The target was profilin from an unclassified Caudoviricetes virus.

Target sequence: MGEDSQEVQSAVEGSKVKGLNTEVTDNLELFSKHFTMKERNGIIMITHNETGKVVKRAKSTTAIHEWVTRAIVVLKEHYV

Starting nanobody, numbered sequentially along the chain: EVQLVESGGGLVQAGGSLRLSCVASGINLGGLSMAWYRQPPGNERDWVATILFNLTAYADSVKGRFTVSRDNAKNTLYLQMNSLEPEDTATYYCWDDSNDIWGQGTLVTVSS

Structure prediction before any mutation:
């Protein structure tokens, strides 16, 4: 889950503070159209909506965040 | 147990082609996030390509030359490598990103 405070950090990354905030929101919307994330008994699971297939399980929020980031790269190659 | 076995590596001249295979056992590859990585001699492992369901993505250095695909009936992930160059020399690894399982790798050597 991204942090929506990038508008105040323009000096660090120039104009991409606004672009990053919008991009994070757009990325999470794109992800949620195709995948659902739930936690059960300390395990985070990601399920593909169309097929119902569980495609990732992890206890580590870092591992889940990294998986989501990689999945979004793939999704963005094929969707606007 | 889940196991990934790569094959198809070898010695090839620049401009040539190779097809790598990654056969899975203990799991159905269909729909999973699967990837190819490569480790050039003396360097770190670099991402090459990913397939997630029927969607693919590629590192810029291989776009247009490499194609990742999956045959669900054979439970096999492929990497078709065309227009090979010496900088493509590396050990290529299959990775099941969904289960965090790596294969043992297959060596590709591209001679000039």
């Amino acid at each position: 889950m991204g942090e929506d405070s990038q508008e105040v950090q323009s000096a660090v990354e120039g104009s991409k503070v606004k672009g990053l905030n919008t991009e994070v929101t757009d990325n999470l919307e794109l992800f949620s159209k195709h995948f659902t994330m739930k936690e059960r008994n300390g395990i985070i699971m990601i399920t593909h909506n169309e097929t119902g297939k569980v495609v990732k399980r992890a206890k580590s929020t870092t591992a889940i965040h990294e998986w989501v980031t990689r999945a979004i790269v793939v999704l963005k190659e094929h969707y606007v | 147990e889940v196991q990934l076995v790569e094959s198809g590596g070898g010695l090839v001249q620049a401009g040539g082609s190779l097809r790598l295979s990654c056969v899975a056992s203990g799991i159905n590859l269909g729909g999973l996030s699967m990837a190819w990585y490569r480790q050039p001699p003396g360097n770190e492992r670099d991402w090459v390509a990913t397939i997630l369901f029927n969607l693919t993505a590629y590192a810029d250095s291989v776009k247009g030359r490499f194609t990742v695909s999956r045959d669900n009936a054979k439970n096999t992930l492929y990497l078709q490598m065309n227009s090979l160059e010496p900088e493509d020399t590396a050990t290529y690894y299959c990775w099941d990103d969904s289960n965090d399982i790596w294969g043992q790798g297959t060596l590709v050597t591209v001679s000039s």

All structures and outcomes below were computed, not measured, and remain plausible but untested predictions.

## Variant 1: L55F

The starting nanobody was the first parent, a role that passed on only when a variant outranked it. Its CDR2 residue L55, which rested against target H78, was swapped for phenylalanine. The variant ranked far worse. The ring reached target H34, L75, H78 and Y79, but binder F53 left target F35 and binder T56 lost its backbone hydrogen bond to H78. The added bulk probably displaced the loop.

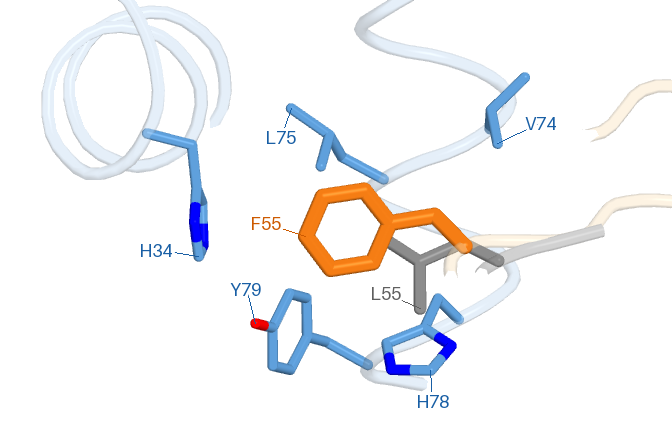
L55F near target H34, L75, H78 and Y79, with the old side chain gray, the new one orange and target residues blue. Each close-up shows one of several predicted models, with close polar atoms joined by dashes; the text counts only contacts that most of the models share.

## Variant 2: A57M

A57M lengthened a CDR2 side chain lying against helical target residue V74. This was predicted to impair binding. Methionine touched target V73 as well, while V74 traded binder T50 for L52 and L55, suggesting that the longer chain disturbed the local fit.

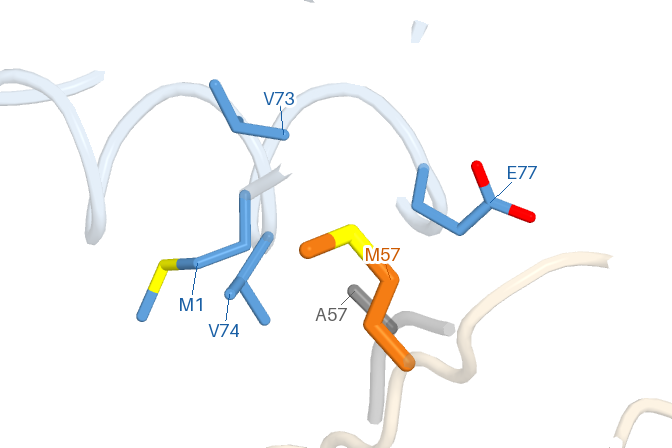
A57M near target V73, V74 and E77.

## Variant 3: N28D, G31Q, D97N

N28D and G31Q changed CDR1 residues that grazed target K53. D97N neutralized a CDR3 aspartate that touched target W67, hydrogen-bonded through its backbone to K56 and formed a salt bridge with R70. The variant ranked far worse and could not be placed reliably. Losing the charge pair was a plausible, though not isolated, cause.

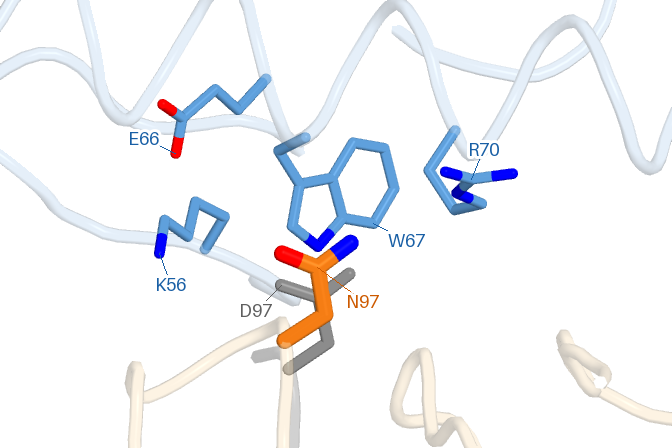
D97N near target K56, W67 and R70.

## Variant 4: L52K

In CDR2, L52K replaced a leucine nestled against target F35 and A71. The swap was predicted to impair binding severely. No dependable arrangement emerged, probably because this nonpolar patch could not compensate for burying a charge.

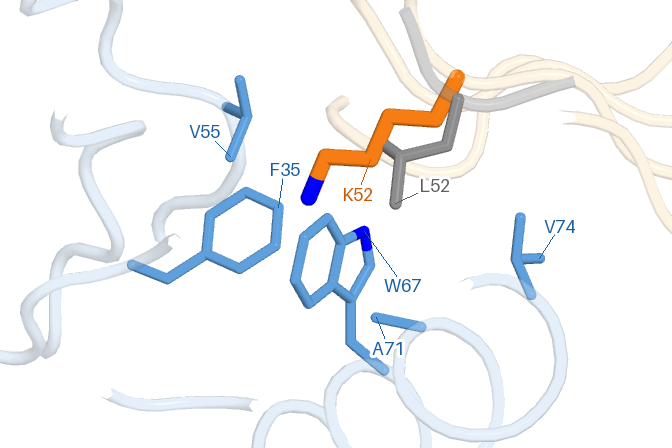
L52K, overlaid on the parent's pose, near target F35 and A71.

## Variant 5: S33L, F53Y

S33L enlarged a CDR1 residue touching target W67, while F53Y added a hydroxyl to the CDR2 ring lying against target F35, H48 and V55. The pair ranked better and became the parent. L33 spanned target W67, R70 and A71, and Y53 left F35 but hydrogen-bonded to H48 and T51. Binder S98 also gained a hydrogen bond to W67. Fuller coverage of the helix may have helped, although either swap could have contributed.

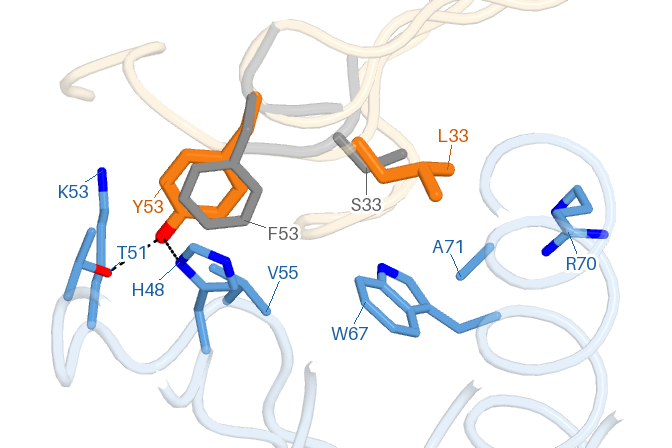
F53Y and S33L near target H48, T51, W67, R70 and A71.

## Variant 6: L33F, Y53K

L33F put a ring where leucine met target W67, R70 and A71, and Y53K replaced the tyrosine bonded to target H48 and T51. Together they ranked far worse, with no trustworthy pose. Crowding at the helix or loss of the ring at binder position 53 could have been responsible.

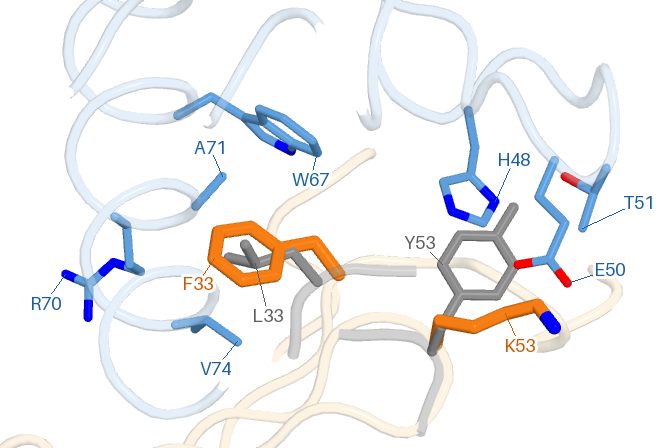
L33F and Y53K near target H48, T51, W67 and A71.

## Variant 7: G31N

G31N added a side chain to a CDR1 glycine that only brushed target V55. Predicted binding was greatly impaired. The asparagine hydrogen-bonded to target T51, but binder Y53 lost both its hydrogen bonds and binder G30 lost its backbone bond to target K53. The loop may have needed glycine's small size or flexibility.

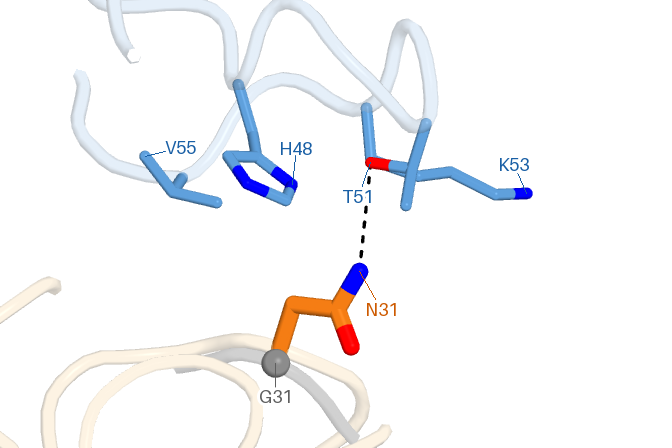
G31N near target H48, T51, K53 and V55.

## Variant 8: L32M, Y53F, L55V

L32M altered a CDR1 contact with target V55, Y53F removed the hydroxyl bonded to target H48 and T51, and L55V shortened the leucine against target H78. The combination ranked far worse. M32 added target K53, F53 regained F35 and V55 of the binder reached target V74, but binder T56 lost its backbone bond to H78. That loss, shared with L55F, suggested that leucine helped position CDR2.

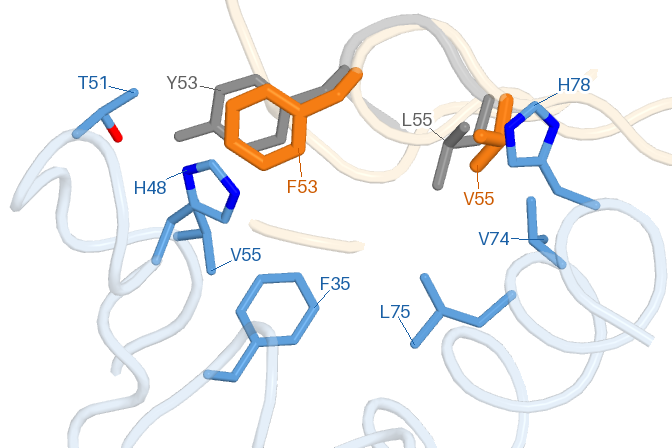
Y53F and L55V near target F35, H48, V74 and H78.

## Variant 9: G30P, L33Y

G30P replaced the glycine whose backbone bonded to target K53, and L33Y enlarged the leucine against target W67, R70 and A71. The variant ranked far worse, and its placement was uncertain. Proline may have distorted CDR1, or tyrosine may have been too bulky.

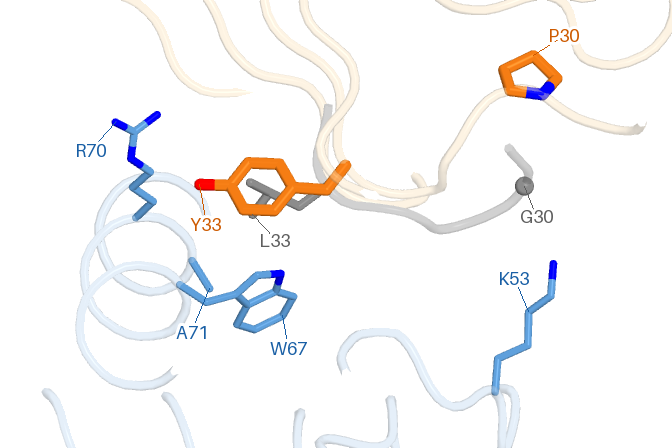
L33Y and G30P near target K53, W67, R70 and A71.

## Variant 10: G30K, G31E, L32D

G30K, G31E and L32D introduced charges along CDR1, where G30 had bonded to target K53 and the other two had bordered target V55. They were predicted to impair binding. E31 met K53, but K30 scarcely reached it, D32 had no stable partner and binder Y53 lost its hydrogen bonds. Replacing the glycines may have unsettled the loop.

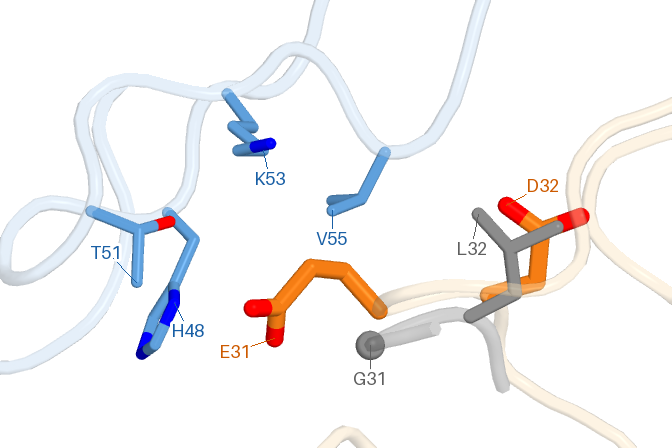
G31E and L32D near target H48, T51, K53 and V55.

## Variant 11: L33F, S98G

L33F, at the leucine touching target W67, R70 and A71, was paired with S98G, which removed a CDR3 hydroxyl bonded to target W67 and the V55 backbone. This ranked far worse and gave no convincing complex. Both excess bulk and lost hydrogen bonds were possible explanations.

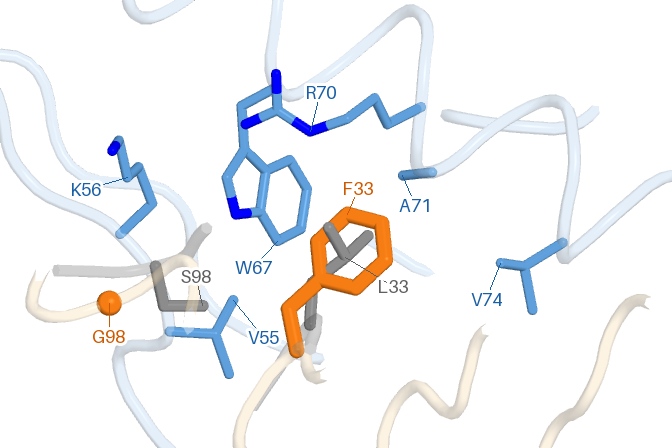
L33F and S98G near target V55, W67, R70 and A71.

## Variant 12: S98I

S98I alone replaced the serine linking target V55 and W67. The swap was predicted to impair binding heavily, leaving the pose unresolved. Isoleucine is larger and lacks a hydroxyl, so it probably suited neither the space nor the hydrogen-bonding partners.

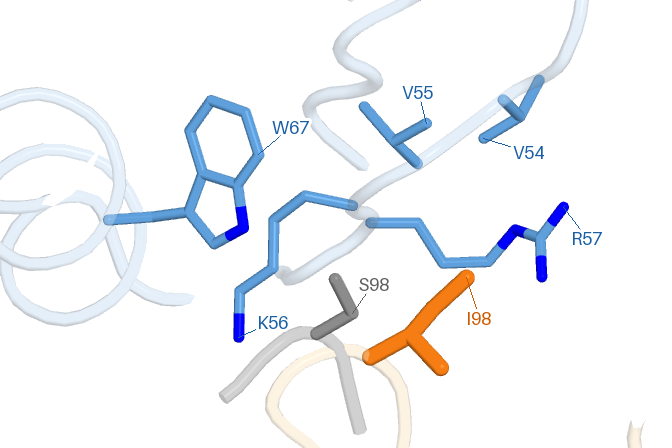
S98I near target V55, K56 and W67.

## Variant 13: T50S

T50S removed a methyl group from a CDR2 residue pressed against target V74. It ranked better and was carried forward as the parent. Serine only skimmed V74, which binder L52 now contacted. The smaller residue may have let the leucine settle against the helix.

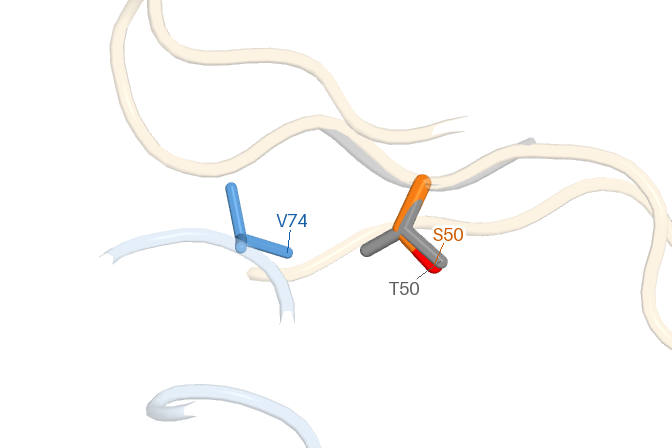
T50S near target V74.

## Variant 14: G31N, Y53L, T56S

G31N changed the glycine near target V55, Y53L replaced the tyrosine bonded to target H48 and T51, and T56S trimmed the CDR2 residue whose backbone bonded to target H78. The variant ranked worse. S56 kept that bond and N31 met target K53, while L53 touched target F35 and H48 but not V55 or T51. Losing either the glycine or the ring may have been costly.

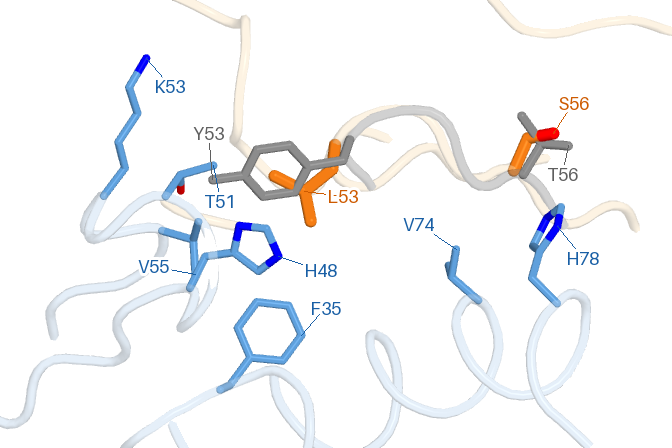
Y53L and T56S near target F35, H48, V55 and H78.

## Variant 15: G31N, T56S

G31N and T56S, beside target V55 and H78 respectively, were next tested with binder Y53 intact. They were predicted to impair binding. S56 again held its backbone bond, but N31 made only glancing contacts and Y53 lost target T51. Given its earlier effect alone, G31N was the likelier cause.

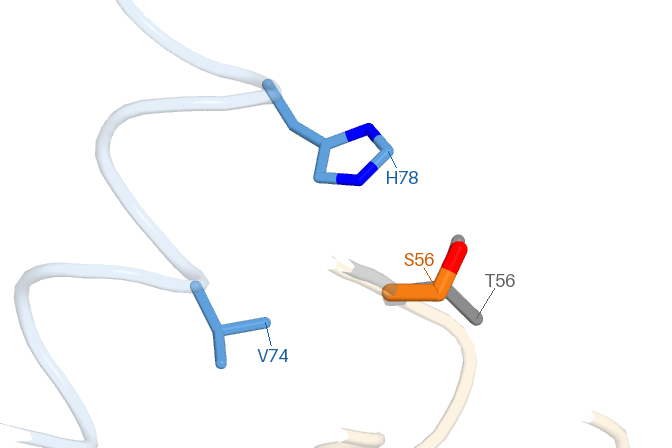
T56S near target V74 and H78.

## Variant 16: Y53F, S98T

Y53F removed the hydroxyl bonded to target H48 and T51, and S98T added a methyl to the serine bonded to target V55 and W67. The variant ranked about level with the parent, which was retained. F53 regained target F35, while T98 kept the V55 bond and exchanged the W67 bond for a backbone bond to target K56. The tyrosine hydroxyl thus appeared dispensable.

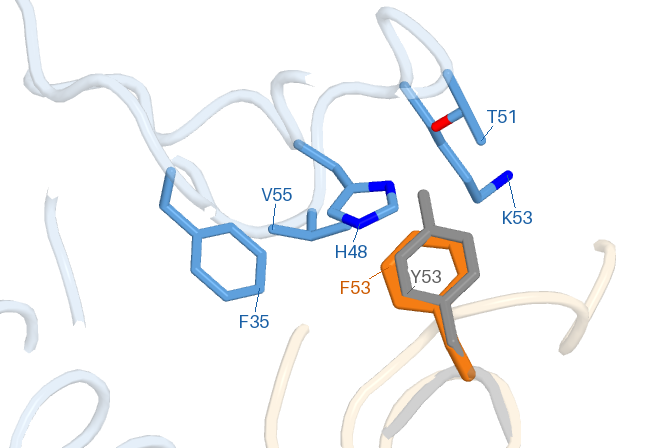
Y53F near target F35, H48, T51 and V55.

## Variant 17: L33S, Y53F, N54S

L33S shortened the leucine spanning target W67, R70 and A71. It came with Y53F, beside target H48 and T51, and N54S, at a CDR2 position without a steady partner. The variant ranked worse. S33 reached only W67, F53 returned to target F35 and S54 remained unengaged. Reduced coverage of the helix seemed the most likely cause.

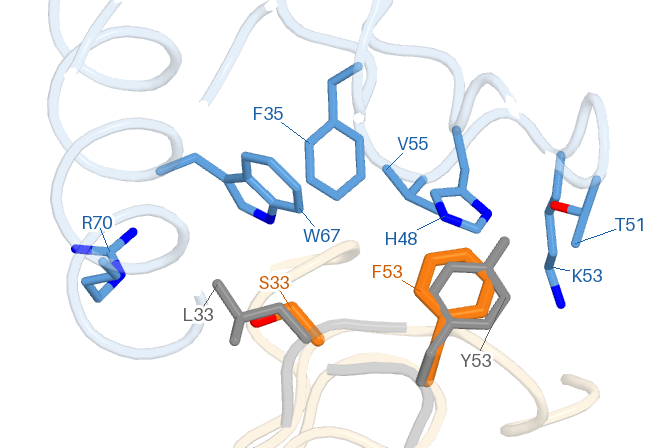
Y53F and L33S near target F35, H48, W67 and R70.

## Variant 18: L32D, Y53F, T56S

L32D replaced the leucine against target V55, Y53F removed the hydroxyl bonded to target H48 and T51, and T56S trimmed the residue bonded to target H78. The combination was predicted to improve binding and became the parent. D32 had no lasting target contact, F53 lay against target F35, H48 and V55, and S56 kept its backbone bond. These contacts did not explain the gain, and no swap was isolated.

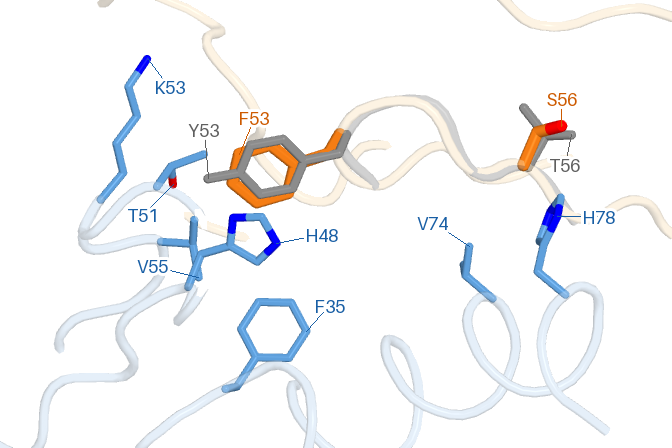
Y53F and T56S near target F35, H48, V55 and H78.

## What the predictions favored

Variant 18 was the best overall, ranking far better than the start, with a confidently modelled interface. It retained L32D, S33L, T50S and T56S, with position 53 back to phenylalanine.

Final sequence: EVQLVESGGGLVQAGGSLRLSCVASGINLGGDLMAWYRQPPGNERDWVASILFNLSAYADSVKGRFTVSRDNAKNTLYLQMNSLEPEDTATYYCWDDSNDIWGQGTLVTVSS

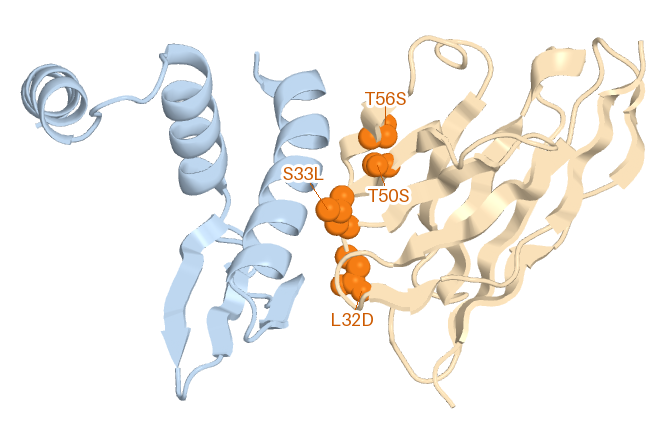
The final complex, with the target pale blue, the binder pale orange and side chains differing from the start as orange spheres.

The predictions favored medium-sized nonpolar side chains along the target's helical surface: binder L33 against W67, R70 and A71, L52 against F35, W67, A71 and V74, and L55 against H78. Small residues suited binder positions 50 and 57 beside target V74, and an aromatic ring suited position 53 against target F35, H48 and V55.

Polar anchors completed the modelled interface. Binder D97 paired with target R70, beside binder W95, and framework K63 paired with target E77. A small hydroxyl-bearing residue at binder position 98 bonded to the target V55 backbone, while the backbone of binder position 56 held target H78.

The predictions argued against charge at binder position 52, bulk at 55, 57 or 98, and replacing G31. Rings at position 33 also fared badly, though only in combination with other swaps. Added contacts were generally not favored when they came at the expense of existing hydrogen bonds to the target.